Mutating a nanobody against a Bacillales DUF4183 protein

An arginine on a surface loop marks one side of the site that a nanobody is modeled to occupy on a DUF4183 domain-containing protein from Bacillales. All structures and outcomes here are computed, with each effect drawn from a comparison of predicted complexes and none from measurement.

Target: MENMFSSKKASFIPQPFLSLPKAQCGPKRLFIHPQQVDALTFYTLSDGQKRVYASIDALHGHGTNIILNPDEVSYMNLFINGILQSKQSYDVINGQLVIHTEDVPIKGTPIILQMLSIR

Starting binder: QVQLVESGGGLVQTGDSLRLSCAASGRTDYILNMGWFRQAPGKERELVAAIMVAGGTTYYADFAKGRFTISRDNAKNMLYLRMSSLKPEDTAVYYCAAEGVPPRSSGGKTEDYWGQGTQVTVSS

Modelled complex:
């Protein structure tokens, strides 16, 4: 079965490299084109009880209403009350953000999922 | 861990309605999806309907569309399946199922939890 034999997702790390621009304009070019980064940011507020959030939970007027899955982006960051969380403290599965923090964040605490695509 | 207990099965007549219930307990705050599956004798288990806990999005197998309704009471951690216009071919053991995440991140892996099943028999 596929799930029994799944490997770690291979990193499509487009190596974000930014070399120094070539100092001269002319026939020789050393500048490497910078990689483009698209960012989507999902904002919500904790209700003090639930750990699973979906697009319906989006804070209106802030960021996006969309939660992308890990295989749709290059990288994700989760912030709770402005504090960056470790990767072990959450999952995103089928458009659902799951918070694994020891305690559920206090009601009203901002929860922010940043979803980055590097191309 | 999540425990699931089904109820509401029984013997009914063709054309009747029946509501199945499923009580979820344990680590229910990590449940992503819940659903109903069924298995008739000699057949493989098949999805009947599913619901995402966050947001309430539903899915129905083709045979269930228009006749069956899945719903969930978040406060009580209850899942329901209302079955109407029942036919003899709906005779099966119906299972409540849940897909959840372990308490610690496992890189997106989920766990499946199953109830013991409840028999629904639809007579002519």
């Amino acid at each position: 079965m596929e799930n029994m034999f799944s490997s770690k997702k291979a990193s499509f790390i487009p190596q974000p490299f930014l070399s120094l621009p070539k100092a001269q304009c002319g026939p020789k070019r050393l500048f490497i084109h910078p990689q483009q980064v698209d960012a989507l940011t999902f904002y919500t507020l904790s209700d003090g009880q639930k750990r699973v959030y979906a697009s319906i939970d989006a804070l209106h007027g802030h960021g996006t209403n969309i939660i992308l899955n890990p295989d749709e982006v290059s990288y994700m960051n989760l912030f709770i009350n402005g504090i960056l969380q470790s990767k072990q403290s959450y999952d995103v599965i089928n458009g659902q953000l799951v918070i694994h923090t020891e305690d559920v964040p206090i009601k009203g605490t901002p929860i922010i999922l940043q979803m980055l695509s590097i191309r | 861990q999540v425990q699931l207990v089904e109820s509401g099965g029984g013997l009914v007549q063709t054309g009747d309605s029946l509501r199945l219930s499923c009580a979820a307990s344990g680590r229910t705050d990590y449940i992503l999806n819940m659903g109903w599956f069924r298995q008739a004798p000699g057949k493989e288990r098949e999805l009947v309907a599913a619901i995402m806990v966050a947001g309430g999005t539903t899915y129905y197998a083709d045979f269930a569309k228009g006749r069956f309704t899945i719903s969930r009471d978040n406060a009580k951690n209850m899942l329901y399946l209302r079955m109407s216009s029942l036919k003899p071919e709906d005779t099966a053991v119906y299972y409540c199922a849940a897909e959840g995440v372990p308490p610690r991140s496992s890189g997106g892996k989920t766990e499946d939890y199953w109830g013991q099943g409840t028999q629904v028999t639809v007579s002519s």

Numbering runs sequentially along each chain rather than by an antibody scheme. At the start, the binder's CDR1 lies against target R51 and V52, CDR2 against V52, A54 and Q96, and CDR3 against H100, D91 and their neighbors. Mutations always refer to the binder.

If the binder undergoes Y30->G, its complex with the target is predicted to form far less readily. Y30, in CDR1, hydrogen-bonds to target R51 and rests against R51, V98 and H100. The glycine variant has no reliable modeled placement, probably because removing the ring takes away both a polar anchor and a broad packing surface. Y30 stays.

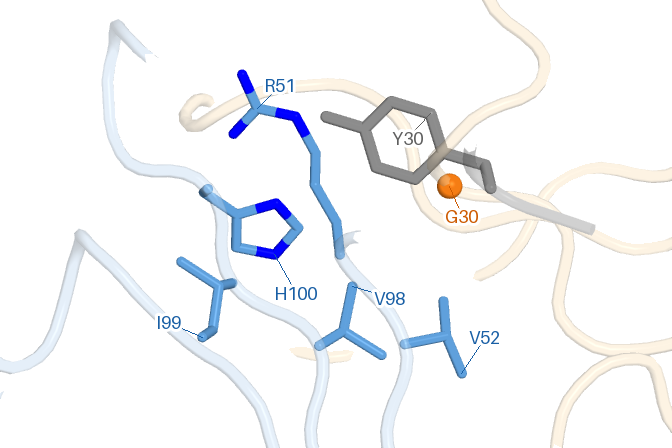
Y30->G near target R51, V98 and H100, with the old side chain in gray, the new one in orange and target residues in blue. The close-ups each come from a single predicted structure, whose polar contacts are dashed; the text counts only contacts that most of the models share.

When D29->Q is modeled in CDR1, the stability of the complex is about the same as for the starting design. The aspartate forms a salt bridge with target R51. Glutamine gives up the charge but still leans on R51 and adds a hydrogen bond to the backbone of target Q49, while CDR3 loses its backbone bonds to target H100 and its packing against Q88. The salt bridge appears dispensable, but the mutation is not kept.

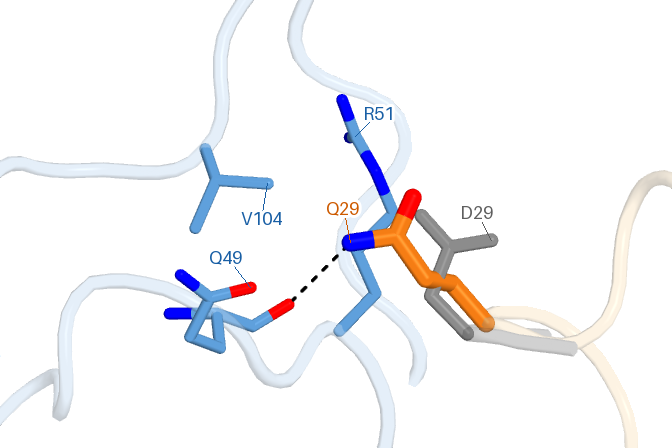
D29->Q with target Q49, R51 and V104.

Carrying D29->L, the binder forms a predicted interaction that is much weaker than that of the starting design, and it cannot be positioned with confidence. Since neutral glutamine is tolerated, lost charge alone is an unlikely cause. A purely hydrophobic side chain may be a poor neighbor for the charged tip of target R51. D29 is retained.

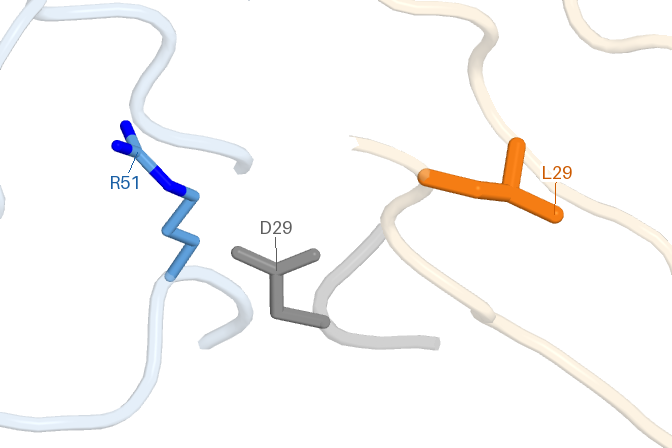
D29->L beside target R51, with the variant overlaid on the earlier pose.

With I31->Y + L32->Y + G55->R, the complex is expected to form far less readily. In CDR1, I31 only grazes target V52, whereas L32 sits among V52, I93 and Q96. G55, in CDR2, brushes target I56. No dependable pose emerges for the variant. Crowding by the larger side chains is plausible, but no single mutation can be blamed, and all are discarded.

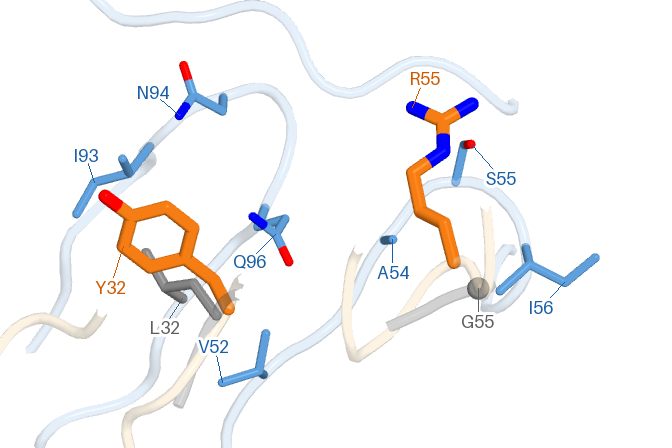
L32->Y and G55->R overlaid on the earlier pose, near target V52, I56, I93 and Q96.

Modeling D29->S leaves the complex about as stable as that of the starting design. Serine keeps contact with target R51 without the salt bridge, and the backbone bond from binder P102 to target H100 disappears. Taken together, the variants at position 29 suggest that polarity matters more than charge or length. The starting design remains the best design so far.

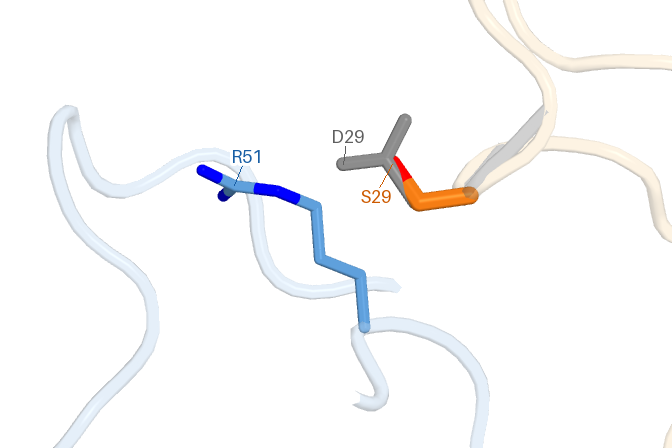
D29->S beside target R51, with the old binder overlaid on the new pose.

Carrying G55->S + T57->D + S105->Y, the binder forms a predicted interaction that is stronger than that of the starting design. In CDR2, S55 only skims target A54 and I56, and position 57 has no steady partner before or after. In CDR3, Y105 trades the serine's hydrogen bond to target D91 for packing against it, while still contacting Q88.

The surrounding loop also shifts. Binder S106 and G107 gain hydrogen bonds to target D91, and the backbone of binder R104 replaces those of P102 and P103 in bonding to target H100, which binder V101 stops packing against. A better-seated CDR3 may account for the gain, although the mutations are not tested separately. All three are carried forward.

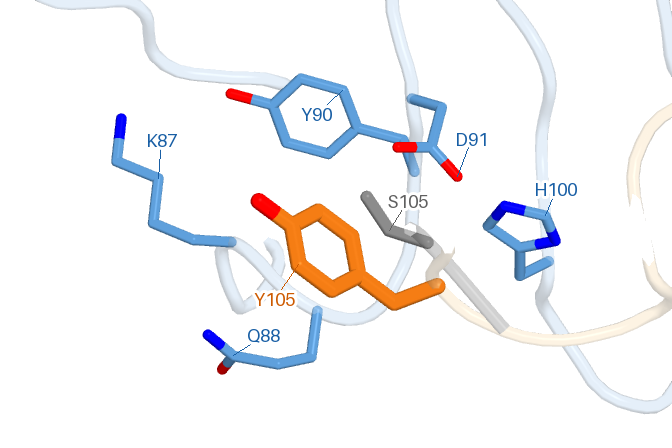
S105->Y near target Q88, Y90 and D91, with the old binder overlaid on the new pose.

If the binder undergoes K109->R, the complex is predicted to form about as readily as with the best design so far. Either side chain at this CDR3 position makes only glancing contact with target I93, so exchanging one long, positive residue for another changes little. K109 stays.

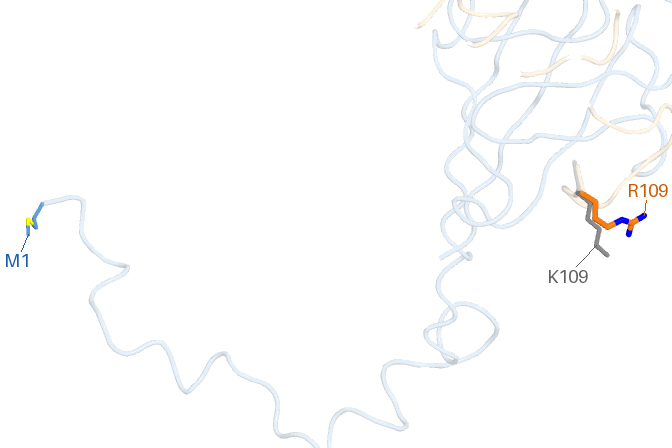
K109->R with target M1.

When L32->P + A50->I + E99->L is modeled, the complex is greatly destabilized. L32 had filled the space by target V52, I93 and Q96, and A50 in CDR2 had lain against target F5. E99 in CDR3 had contacted target N3 and F5 and hydrogen-bonded to N3. The variant finds no trustworthy placement. Proline could distort CDR1, isoleucine could crowd F5, and leucine cannot make the glutamate's hydrogen bond, but these effects cannot be separated. None is kept.

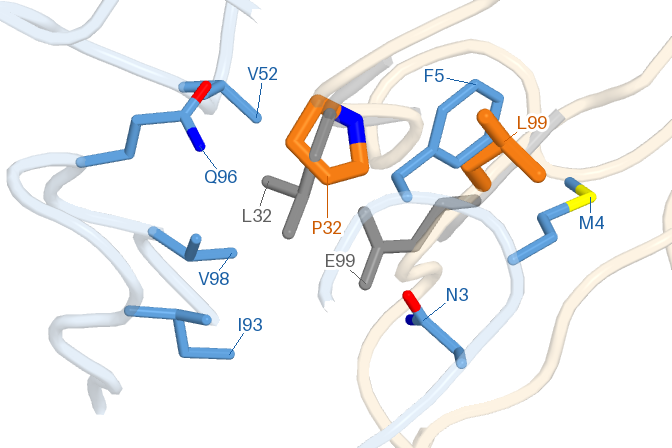
L32->P and E99->L overlaid on the earlier pose, near target N3, F5, V52, I93 and Q96.

Carrying T110->L in CDR3, the binder forms a predicted interaction that roughly matches that of the best design so far. Leucine preserves the threonine's packing against target I93 but loses its hydrogen bond to N3, while binder V101 regains contact with target H100. Either the changes offset each other or the bond contributes little. T110 is retained.

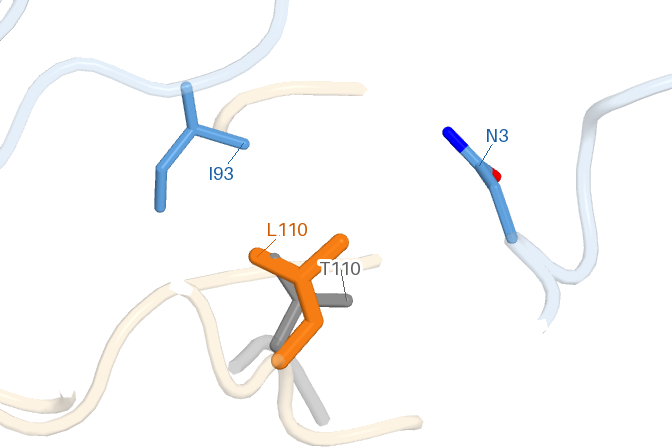
T110->L with target N3 and I93.

With Y105->M + G107->S + Y113->M, all in CDR3, the complex is expected to form about as readily as before. M105 still lies against target Q88 but no longer D91. Positions 106 and 107 lose their backbone bonds to target D91, and position 113 loses a marginal contact with target M4. In exchange, binder S106 pairs backbone to backbone with target Q88, and binder V101 and P102 engage target H100. The loop seems to have a comparable alternative arrangement, and the mutations are not adopted.

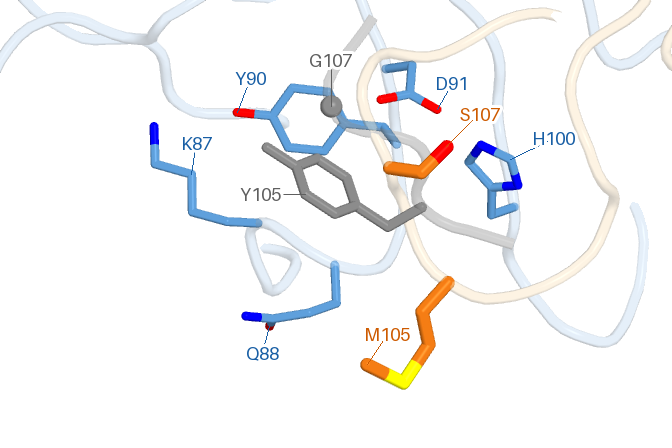
Y105->M and G107->S near target Q88, Y90, D91 and H100.

When R27->Y is modeled in CDR1, the complex is essentially unaffected. R27 places a positive charge close to target R51, and tyrosine removes it without finding a steady partner. The repulsion is probably minor, so R27 remains.

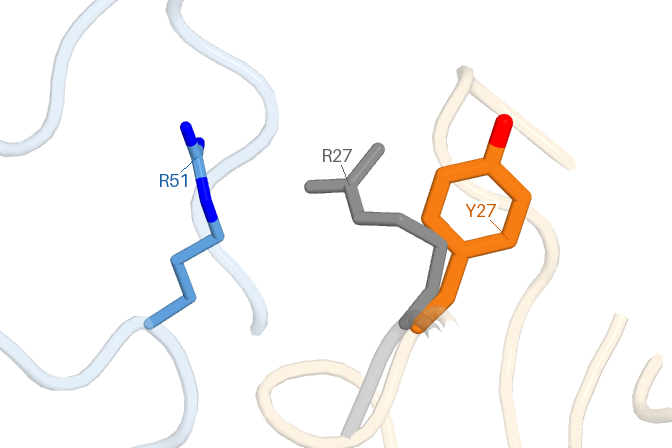
R27->Y near target R51.

Carrying P102->G in CDR3, the binder forms a predicted interaction that is stronger than that of the best design so far. The proline scarcely reaches target H100, whereas glycine hydrogen-bonds to it through the backbone. Binder P103 takes over from R104 in bonding to H100, binder V101 shifts from target V98 to H100, and binder Y105 now reaches target Y90. Glycine's flexibility may let the loop settle more comfortably. Similar H100 contacts appear in earlier steps without benefit, so they are only a partial explanation. G102 is carried forward.

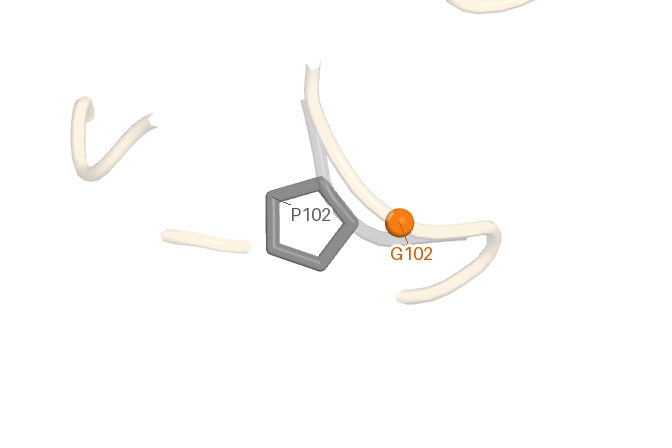
P102->G, with no target residue close enough to be drawn.

If the binder undergoes N33->Y, its complex is predicted to form more readily than that of the best design so far. The asparagine in CDR1 makes only slight contact with target Q96. Tyrosine hydrogen-bonds to Q96 and also rests against target F5. A ring bearing a hydroxyl appears well suited to a spot flanked by an aromatic side chain and an amide. Y33 is kept.

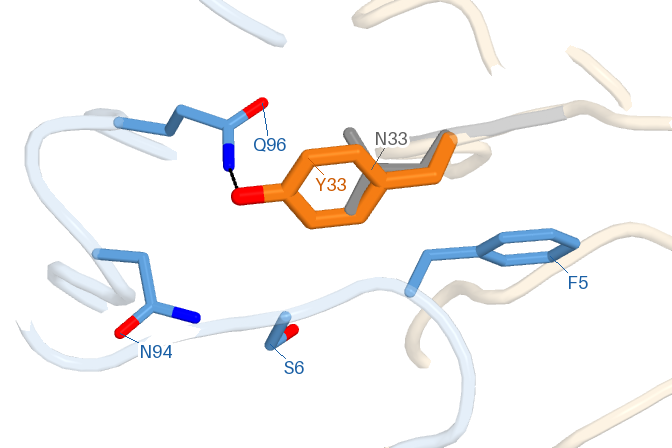
N33->Y near target F5 and Q96, with the old binder overlaid on the new pose.

When Y33->D is modeled, the complex is strongly destabilized. Aspartate still contacts target F5 but loses the hydrogen bond to Q96. The similarly sized asparagine also lacks that bond, so an added penalty may come from placing a negative charge against the hydrophobic F5 ring. Y33 stays.

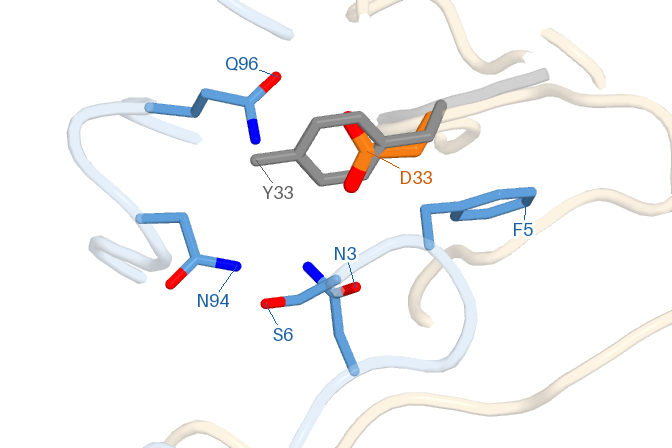
Y33->D near target N3, F5 and Q96.

Carrying Y33->R + G102->L + G108->Y, the binder forms a predicted interaction that is far weaker than that of the best design so far. R33 holds neither target F5 nor Q96, and L102 has no steady contact. In CDR3, Y108 packs against target D91 and I93 in place of the glycine's backbone bond to D91. Binder L32 also loses target Q96, Y105 loses target Y90, and P103 touches target H100 without bonding to it. New packing, including binder V101 against target I93, does not appear to compensate. The loss cannot be assigned to one mutation, and the set is rejected.

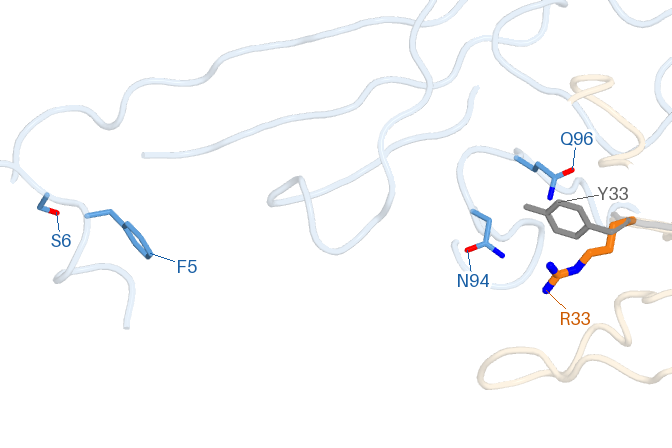
Y33->R near target F5, N94 and Q96.

The best design overall carries N33->Y + G55->S + T57->D + P102->G + S105->Y. It has a confidently modeled interface and is predicted to bind far better than the starting design.

Final binder: QVQLVESGGGLVQTGDSLRLSCAASGRTDYILYMGWFRQAPGKERELVAAIMVASGDTYYADFAKGRFTISRDNAKNMLYLRMSSLKPEDTAVYYCAAEGVGPRYSGGKTEDYWGQGTQVTVSS

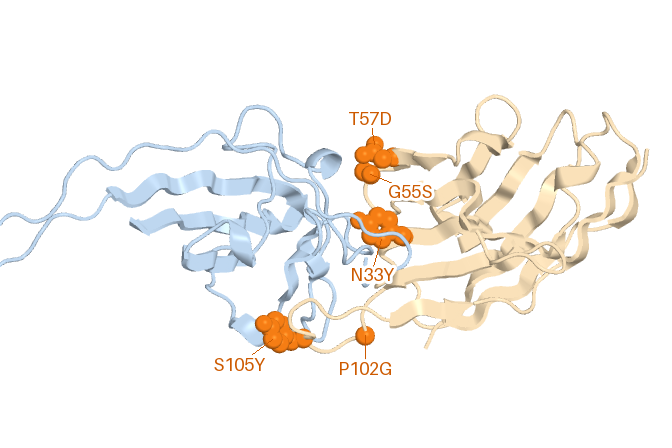
The final complex, with the target in pale blue, the binder in pale orange and side chains that differ from the start as orange spheres.

For this target, the predictions favor tyrosine at binder position 30, against target R51, V98 and H100, and at position 33, between target F5 and Q96. Position 29 suits a polar side chain, charged or not. In CDR3, they favor glycine at 102 and a loop whose backbone can hydrogen-bond to target H100 and D91, with Y105 lying over target Q88, Y90 and D91, although the evidence for that ring comes only from combined mutations.

The modeled interface also rests on hydrophobic L32 against target V52 and I93, and on binder F37, L47, A50, A97, E99 and W114 around target M4 and F5, none of which is tested alone. Binder positions 27, 109 and 110 tolerate the substitutions tried. The predictions argue against glycine at 30, leucine at 29 and aspartate at 33, and more tentatively against combinations that replace L32 or add bulk at the CDR3 glycines 102 and 108.